The target was shikimate kinase from Actinomycetes.

Target sequence: MSPRVVLVGPPGAGKSSVGRRVAAHLGMRLRDTDTDIERLAGKAITEIFIDDGEPAFRQMEREAVSAALAEHDGVLSLGGGAVGDAGIRAELGRHHVVFLDVGLADAVSRVGLNKDRPLLLDSPRAQLKRLLDERRPLYEEVATVTVVTSGRSIDEVAQEVIAHV

Starting minibinder sequence: MPSLEEIYASFYQFVFDGPEESENEEIQRLFRELKEAFERLFEKAKKAEESGEPSESAYEQFTNTAILIIEHALDKVD

Structure prediction before any mutation:
């Protein structure tokens, strides 16, 4: 089996909301590898990061993504950092991948993190921006098509994704 | 070089936000979980430093993990 479409992108891109709308339109199901990881680990991803560290999480993520790519025939959503793994990127080359492209300003605004009151010159917002800037070429590398999400409704984005499926 | 306490305060303040945070119950829950995670992460970094781990290493581990936790939290809001 192979996913009909794989959604990648930074946080705030709407991977779950867009994915649910696309899956509903196609009569298929949405699978989220982050949910798979939490189910297998028996705890939240934040707890995995704190307790076990990023390398352990990335190993679980690699295994969960590989399994989902082989098993799922609907819409598949990946965690924002999955593209950091070269093996995952190689596997994605055989799939239809939509990069949901959102800017950091849009993403942080949605949760109320828009206020910038830096106590330090290298603020958390700046560090997050660097992380996402470093990932952007990786999203672009794996993408079959890019759909810009900034300033658009979930329905508008989902319709464009559907047009490319 | 900032202290671990200054780094923690910077991340805490970034996460602790205004009225928009209080208007959405799902976002409020997420932020409570994030604050609790930050407290746990800070305690872990403090213990590592107290047990002799180089301060630079403890700071880097805190910072890298905190950014990943924030990114994951933002991804859940959708």
């Amino acid at each position: 089996m192979s996913p009909r479409v794989v959604l990648v992108g930074p946080p705030g891109a709407g991977k779950s909301s867009v994915g649910r709308r696309v899956a509903a339109h196609l009569g298929m199901r949405l699978r989220d590898t982050d949910t798979d990881i939490e189910r297998l680990a028996g705890k939240a991803i934040t707890e995995i990061f704190i307790d076990d560290g990023e390398p352990a999480f990335r190993q679980m993520e690699r295994e969960a993504v590989s399994a989902a790519l082989a098993e799922h025939d609907g819409v598949l959503s990946l965690g924002g950092g999955a593209v950091g793994d070269a093996g995952i990127r190689a596997e994605l080359g055989r799939h239809h991948v939509v990069f949901l492209d959102v800017g950091l300003a849009d993403a942080v605004s949605r949760v109320g993190l828009n206020k910038d009151r830096p106590l330090l010159l290298d603020s958390p917002r700046a560090q997050l921006k660097r992380l996402l800037d470093e990932r952007r070429p990786l999203y672009e590398e794996v993408a079959t098509v890019t759909v810009v999400t900034s300033g658009r409704s979930i329905d508008e984005v989902a319709q464009e994704v559907i047009a490319h499926v | 070089m900032p202290s671990l306490e200054e780094i923690y305060a910077s991340f805490y303040q970034f996460v602790f936000d205004g009225p928009e945070e209080s208007e959405n119950e799902e976002i409020q829950r997420l932020f409570r979980e994030l604050k609790e995670a930050f407290e746990r992460l800070f305690e872990k970094a403090k213990k590592a430093e107290e047990s002799g781990e180089p301060s630079e290493s403890a700071y880097e581990q805190f910072t890298n993990t905190a950014i990943l936790i924030i990114e994951h939290a933002l991804d859940k809001v959708d």

All structures and outcomes below came from computed predictions of the interface, and no affinity was measured.

The first mutant was S10D/R40S/V77I. In the starting binder, Ser10 lay against target Leu119, Leu120 and Pro124, Arg40 touched target Ile50 and formed a salt bridge with Asp51, and Val77 met target Val111. Predicted affinity was essentially unchanged, and the starting design remained the incumbent. Asp10 hydrogen-bonded to the target backbone at Leu119 and Leu120, Ile77 kept the Val111 contact, and Ser40 lost the salt bridge. The gain and loss may have cancelled.

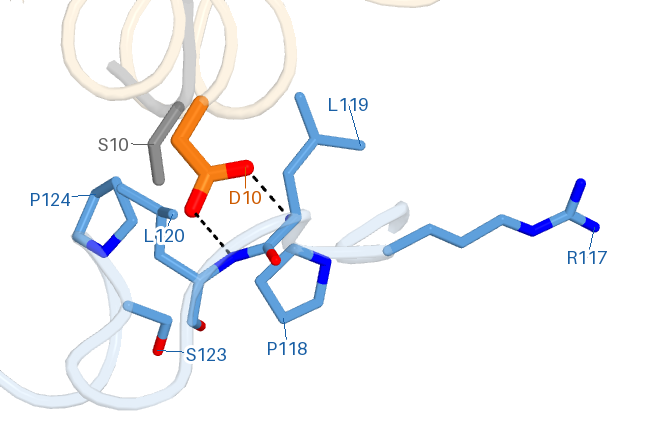
S10D near target Leu119, Leu120 and Pro124, with the old side chain gray, the new one orange and target residues blue. In every panel, a dashed line is a polar contact in that particular model; the discussion ignores those that don't recur across predictions.

In G18S/I69H/L74H, the binder's Gly18 had made no persistent contact, while two residues of helix 3 had: Ile69 with target Thr46, Phe49 and Ile50, and Leu74 with target Pro11, Val111 and Leu113. Predicted affinity decreased sharply. The binder shifted, and its new residues hydrogen-bonded to target Arg117, Thr46 and the Val111 backbone, respectively. These bonds probably could not replace the nonpolar contacts that both histidines gave up.

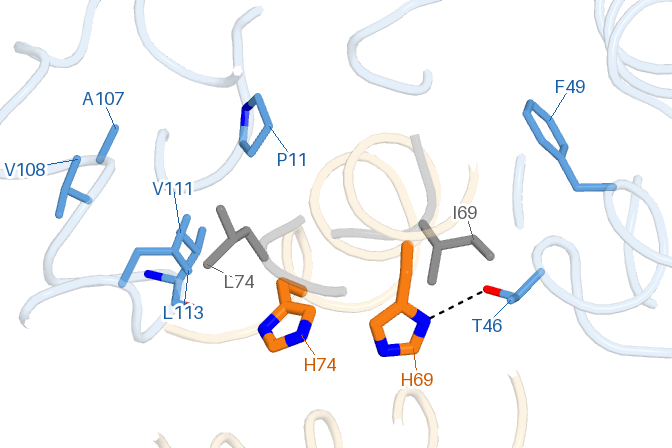
L74H and I69H with target Pro11, Thr46, Phe49, Val111 and Leu113.

P19A/T63R/I70L altered Pro19, which had no lasting contact, and Thr63 and Ile70, which grazed target Gln127 and Leu128, respectively. Predicted affinity increased, and this mutant became the incumbent. Arg63 rested against target Gln127, Leu70 brushed target Pro124, and the binder's Glu71 gained contacts with target Leu128 and Leu131. Ala19 stayed off the target, although removing a proline may have steadied helix 1. No single substitution could be credited.

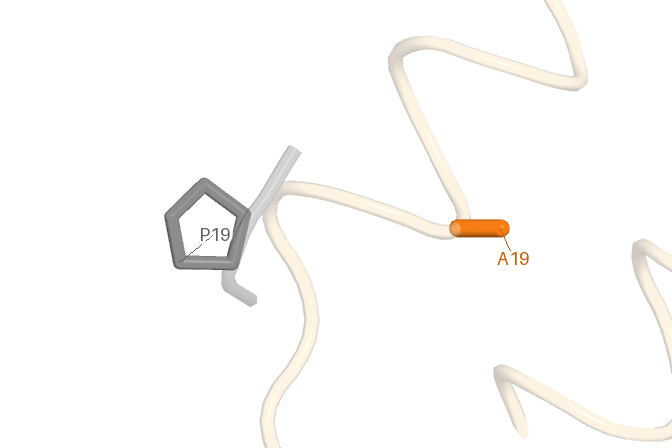
P19A, with the old binder laid onto the new pose and no target residue close enough to be drawn.

F11V/R63S/H72I replaced Phe11, which touched target Pro124 and Gln127, Arg63, which also touched Gln127, and His72, which touched target Ile45. A large decrease in predicted affinity followed. Ile72 reached target Ile45, Phe49 and Phe57, and Ser63 hydrogen-bonded to Gln127, but Val11 kept only Pro124. The binder's Glu71 also lost both leucine contacts. Valine may have been too small to stand in for the aromatic ring.

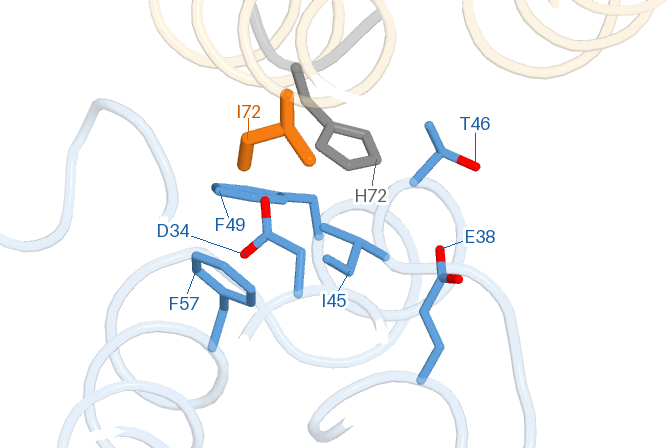
H72I with target Ile45, Phe49 and Phe57.

Mutant S10A/F11Y/I69F changed Ser10, next to target Leu120, along with Phe11 at target Pro124 and Gln127 and Ile69 at target Thr46, Phe49 and Ile50. Predicted affinity fell steeply. Ala10 now touched Pro124, while Tyr11 and Phe69 kept their predecessors' partners, the tyrosine adding a hydrogen bond to Gln127. The contacts explained little, though binder Thr65 lost target Phe49, perhaps because the bulkier Phe69 disturbed the fit.

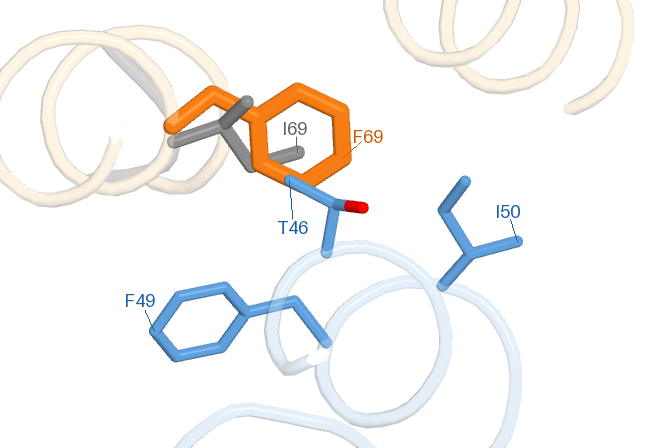
I69F with target Thr46, Phe49 and Ile50.

F11V/E21D/E71Q combined valine in place of Phe11 with changes to two glutamates. Glu21 had touched target Lys115, and Glu71 had lain against target Pro11, Leu128 and Leu131 while pairing with Arg135. Predicted affinity dropped markedly. Val11 only skimmed target Pro124, Asp21 made no lasting contact, and Gln71 retained just Leu131. F11V had now featured in two large decreases, which suggested, without proving, that the ring mattered.

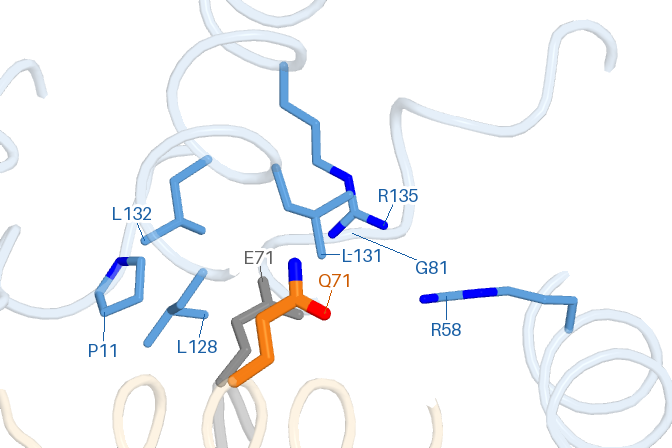
E71Q with target Pro11, Leu128, Leu131 and Arg135.

In F11Y/F14T/A37M, the substitutions fell on Phe11, on Phe14, which spanned target Leu113, Pro124 and Arg125, and on Ala37, which only just reached target Thr46 and Ile50. The mutant showed decreased predicted affinity. Met37 made fuller contact with both partners and Tyr11 again hydrogen-bonded to target Gln127, but Thr14 kept only Pro124. Uncovering the largely nonpolar surface beneath Phe14 was a plausible cost.

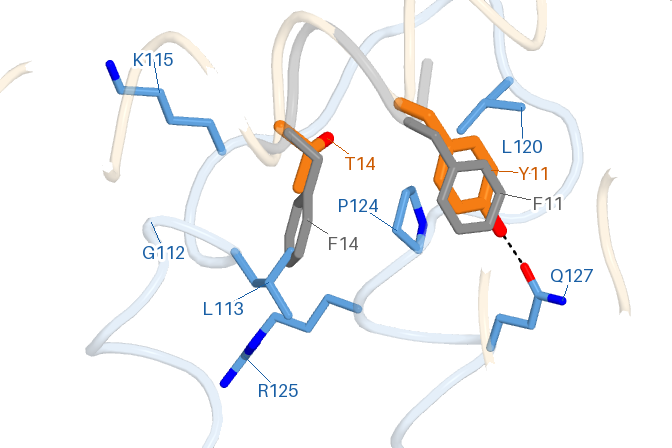
F14T and F11Y with target Leu113, Pro124, Arg125 and Gln127.

S10I/R63Q/D75S involved Ser10 at target Leu120, Arg63 at target Gln127, and Asp75, which touched target Pro11 and paired with Lys15 but also sat near the like-charged Asp34. Predicted affinity held level, and the incumbent stood. Ile10 added target Pro124, Gln63 hydrogen-bonded to target Asp122 and Gln127, and Ser75 hardly reached Pro11. Removing the carboxylate sacrificed a salt bridge but also relieved a repulsion, possibly at little net cost.

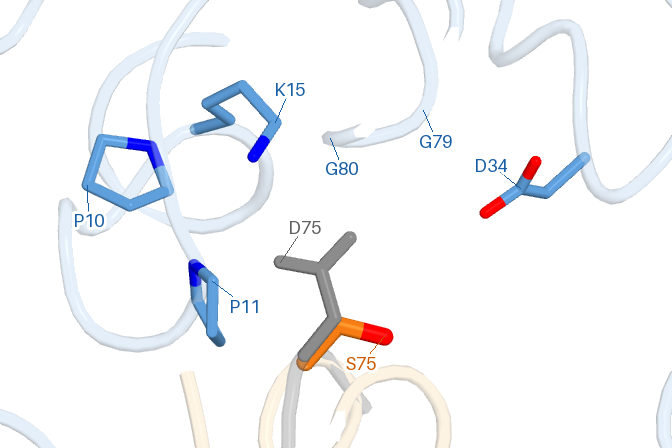
D75S with target Pro11, Lys15 and Asp34.

F14K/D75Q/D78E replaced Phe14, Asp75 and the terminal Asp78. The first two had the contacts just described, and Asp78 lay by target Gly14 and Ser16, hydrogen-bonding to the backbone of Ser16 and Ser17. Predicted affinity decreased. Gln75 hydrogen-bonded to the backbone of target Gly80, and Glu78 bonded to Ser17 and paired with target Arg20. Lys14, like threonine before it, retained only target Pro124, again pointing to a need for the ring.

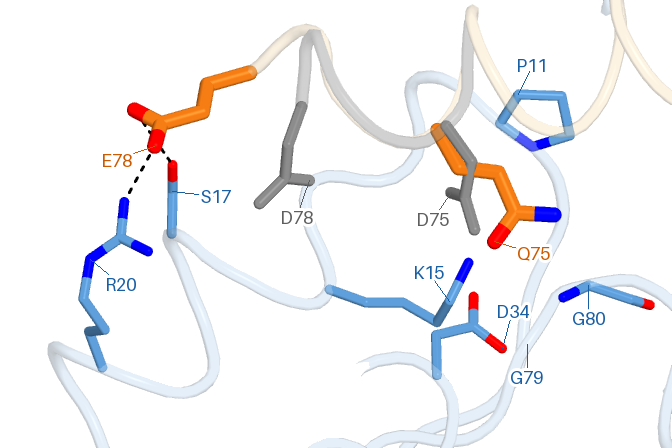
D78E and D75Q with target Lys15, Ser17, Arg20 and Gly80.

Before R40D/I67W/L74F, the binder's Arg40 formed salt bridges with target Glu47 and Asp51, Ile67 met target Gln127 and Leu128, and Leu74 met target Pro11 and Val111. Predicted affinity was lower for the mutant. Asp40 lost both bridges and put a negative charge on a side of the binder facing acidic residues. Trp67 spread toward target Leu119, Asp122 and Pro124 but left Leu128, and Phe74 added target Leu113. The larger rings may have displaced helix 1, since binder Phe11 lost Pro124 and Phe14 lost target Arg125.

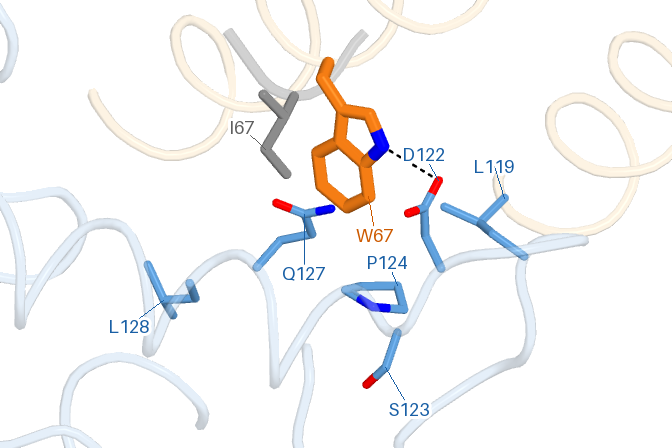
I67W with target Leu119, Asp122, Pro124, Gln127 and Leu128.

F31H/I67L/E71K changed Phe31, which touched target Leu113, Ile67 at target Gln127 and Leu128, and Glu71, the partner of target Arg135. The result was a decrease in predicted affinity. His31 kept Leu113 and hydrogen-bonded to the backbone of target Val111, and Leu67 preserved both contacts. Lys71 kept the nonpolar contacts of the glutamate but brought a positive charge close to target Arg58 and Arg135, making repulsion a likely contributor.

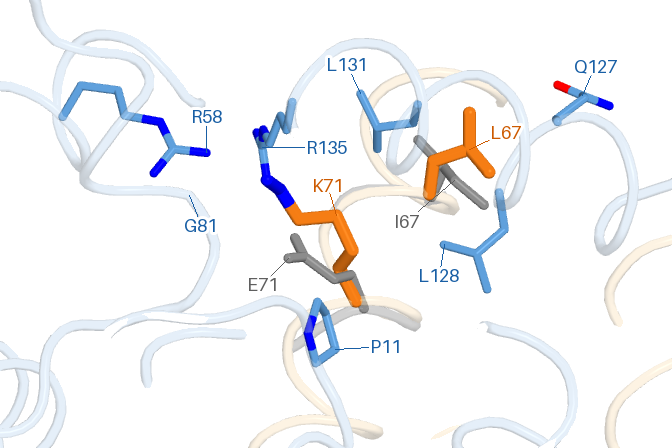
E71K and I67L with target Arg58, Gln127, Leu128 and Arg135.

D17A/T65F/D78Q removed Asp17, which paired with target Arg117, Thr65, which touched target Phe49, and Asp78, which bonded to the target backbone at Ser16 and Ser17. Predicted affinity decreased greatly. Ala17 had no persistent partner, and Gln78 moved to target Gly12 and Arg110 without those bonds. Phe65 covered target Thr46, Phe49 and Ile50, while binder Ile69 lost the latter two. Both the missing carboxylates and crowding of Ile69 could have contributed.

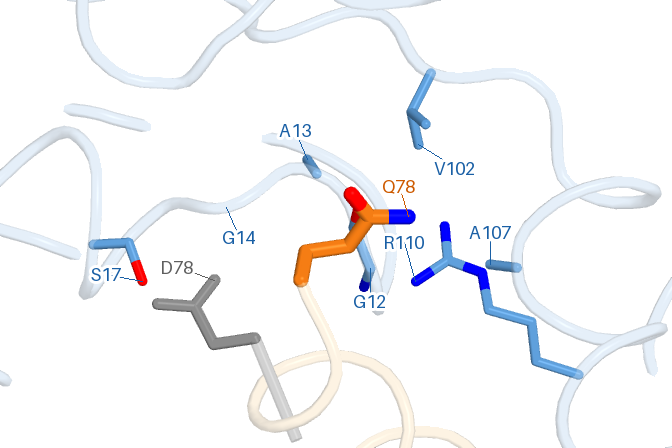
D78Q with target Gly12, Gly14, Ser17 and Arg110.

Mutant E21Y/E71L/D78E altered three acidic residues: Glu21 by target Lys115, Glu71 by target Arg135, and Asp78 by target Ser16 and Ser17. No appreciable change in predicted affinity resulted, so the incumbent was kept. Tyr21 made no lasting contact, and Glu78 was only loosely associated with the target. Leu71 lay against target Pro11, Leu128, Leu131 and Leu132, where hydrophobic burial may have made up for the salt bridge.

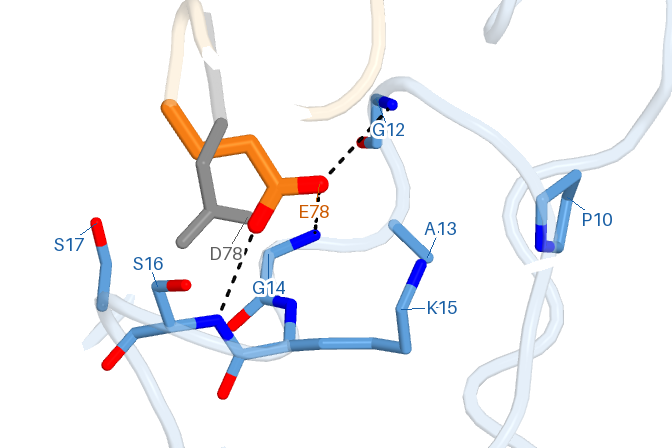
D78E with target Gly14, Lys15, Ser16 and Ser17.

E21S/R63T/H72N shortened the binder side chains that touched target Lys115, Gln127 and Ile45, respectively. Predicted affinity stayed about the same, and the substitutions were not retained. Ser21 and Thr63 made only glancing contacts, whereas Asn72 kept Ile45. These positions appeared tolerant, and the result suggested that Arg63 alone did not account for the earlier increase.

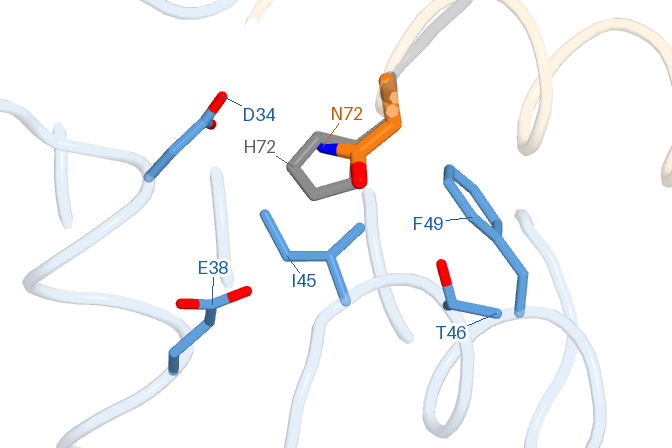
H72N with target Asp34, Ile45 and Phe49.

I67L/E71Q/D78E made conservative changes to Ile67 at target Gln127 and Leu128, Glu71 at target Arg135, and Asp78 at target Gly14, Ser16 and Ser17. The mutant matched the incumbent in predicted affinity and did not replace it. Leu67 kept both partners, and Glu78 touched only Ser17. Gln71 hydrogen-bonded to Arg135 and retained target Pro11, Leu128 and Leu131. Each substitution had previously accompanied a decrease, so the other changes in those mutants now looked more responsible.

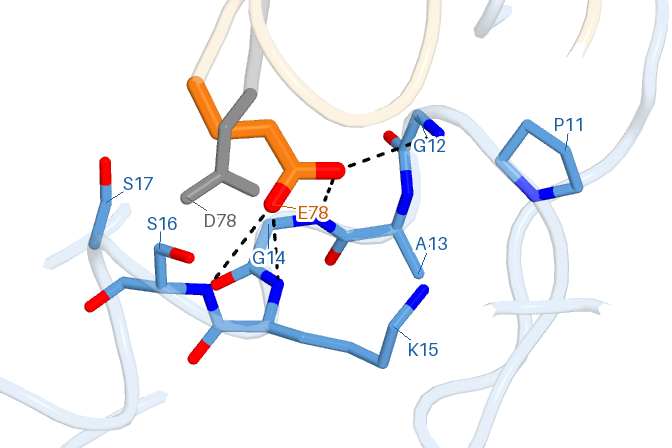
D78E with target Gly12, Gly14, Ser16 and Ser17.

In F16L/K35A/I67V, neither Phe16 nor Lys35 had made persistent contact, while Ile67 had met target Gln127 and Leu128. Predicted affinity rose, making this mutant the incumbent. Leu16 and Ala35 stayed off the target, and Val67 kept both partners. Elsewhere, binder Ile7 and Tyr59 reached target Asp122, and binder Asp17 reached target Lys115, although Leu74 lost target Val111. The smaller valine may have let the helices settle closer, but indirect effects of the other substitutions could not be excluded.

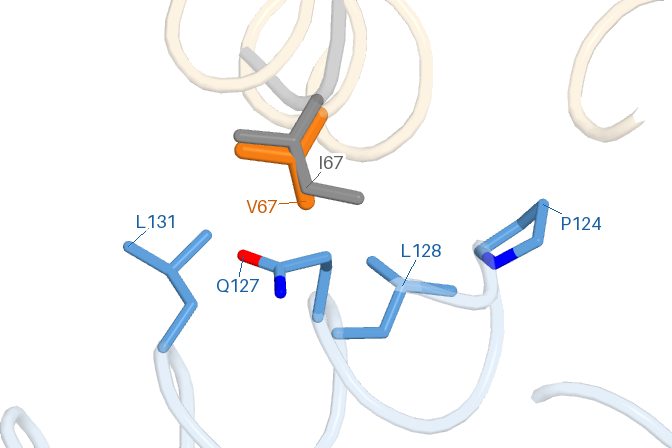
I67V with target Pro124, Gln127, Leu128 and Leu131.

E21L/L70W/H72Y replaced Glu21, now paired with target Lys115, Leu70, which touched target Leu128, and His72, which touched target Asp34 and Ile45. Predicted affinity decreased. Leu21 lost the salt bridge, Tyr72 kept both partners, and Trp70 extended across target Leu113, Pro124, Arg125 and Leu128. Binder Pro2, Ile7 and Asp17 each lost a contact, suggesting that the tryptophan may have wedged helix 1 away.

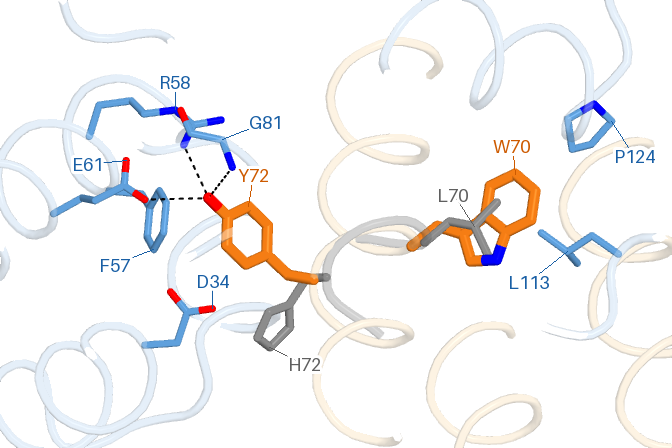
H72Y and L70W with target Asp34, Phe57, Leu113 and Pro124.

The best design overall carried F16L/P19A/K35A/T63R/I67V/I70L, with a confidently modelled interface and higher predicted affinity than the start.

Final sequence: MPSLEEIYASFYQFVLDGAEESENEEIQRLFRELAEAFERLFEKAKKAEESGEPSESAYEQFRNTAVLILEHALDKVD

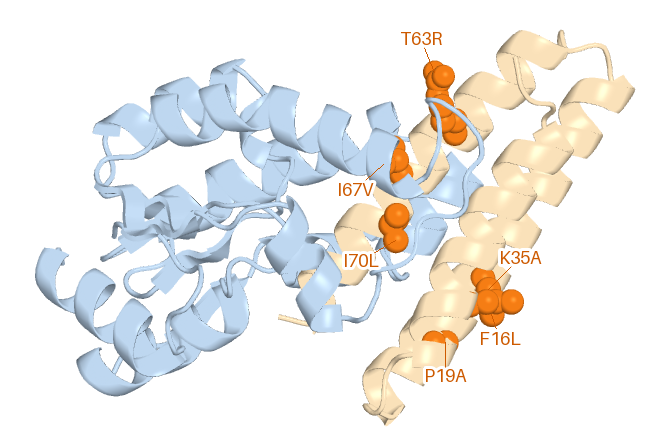
The whole final complex, with the target pale blue, the binder pale orange and side chains that differ from the start shown as orange spheres.

Although substitutions were never tested singly, the predictions favored nonpolar side chains of well-matched size. Binder Phe11 and Phe14 covered the region around target Pro124, Ile69 met target Thr46, Phe49 and Ile50, and Leu74 met target Pro11, Leu113 and Leu128. Every mutant that changed one of these four had lower predicted affinity. Modest aliphatic residues suited binder positions 67 and 70, beside target Leu128.

Among polar contacts, the predictions favored an acidic binder residue 78 by target Gly14 to Ser17, and possibly Asp17 opposite target Arg117. Binder position 71 accepted glutamate, glutamine or leucine, and positions 10, 21, 63 and 75 allowed some variety. The changes to avoid were large aromatics at binder positions 65, 67, 69 and 70, histidine in the nonpolar patches at 69 and 74, a positive charge facing target Arg58 and Arg135, and a negative charge facing target Glu47 and Asp51.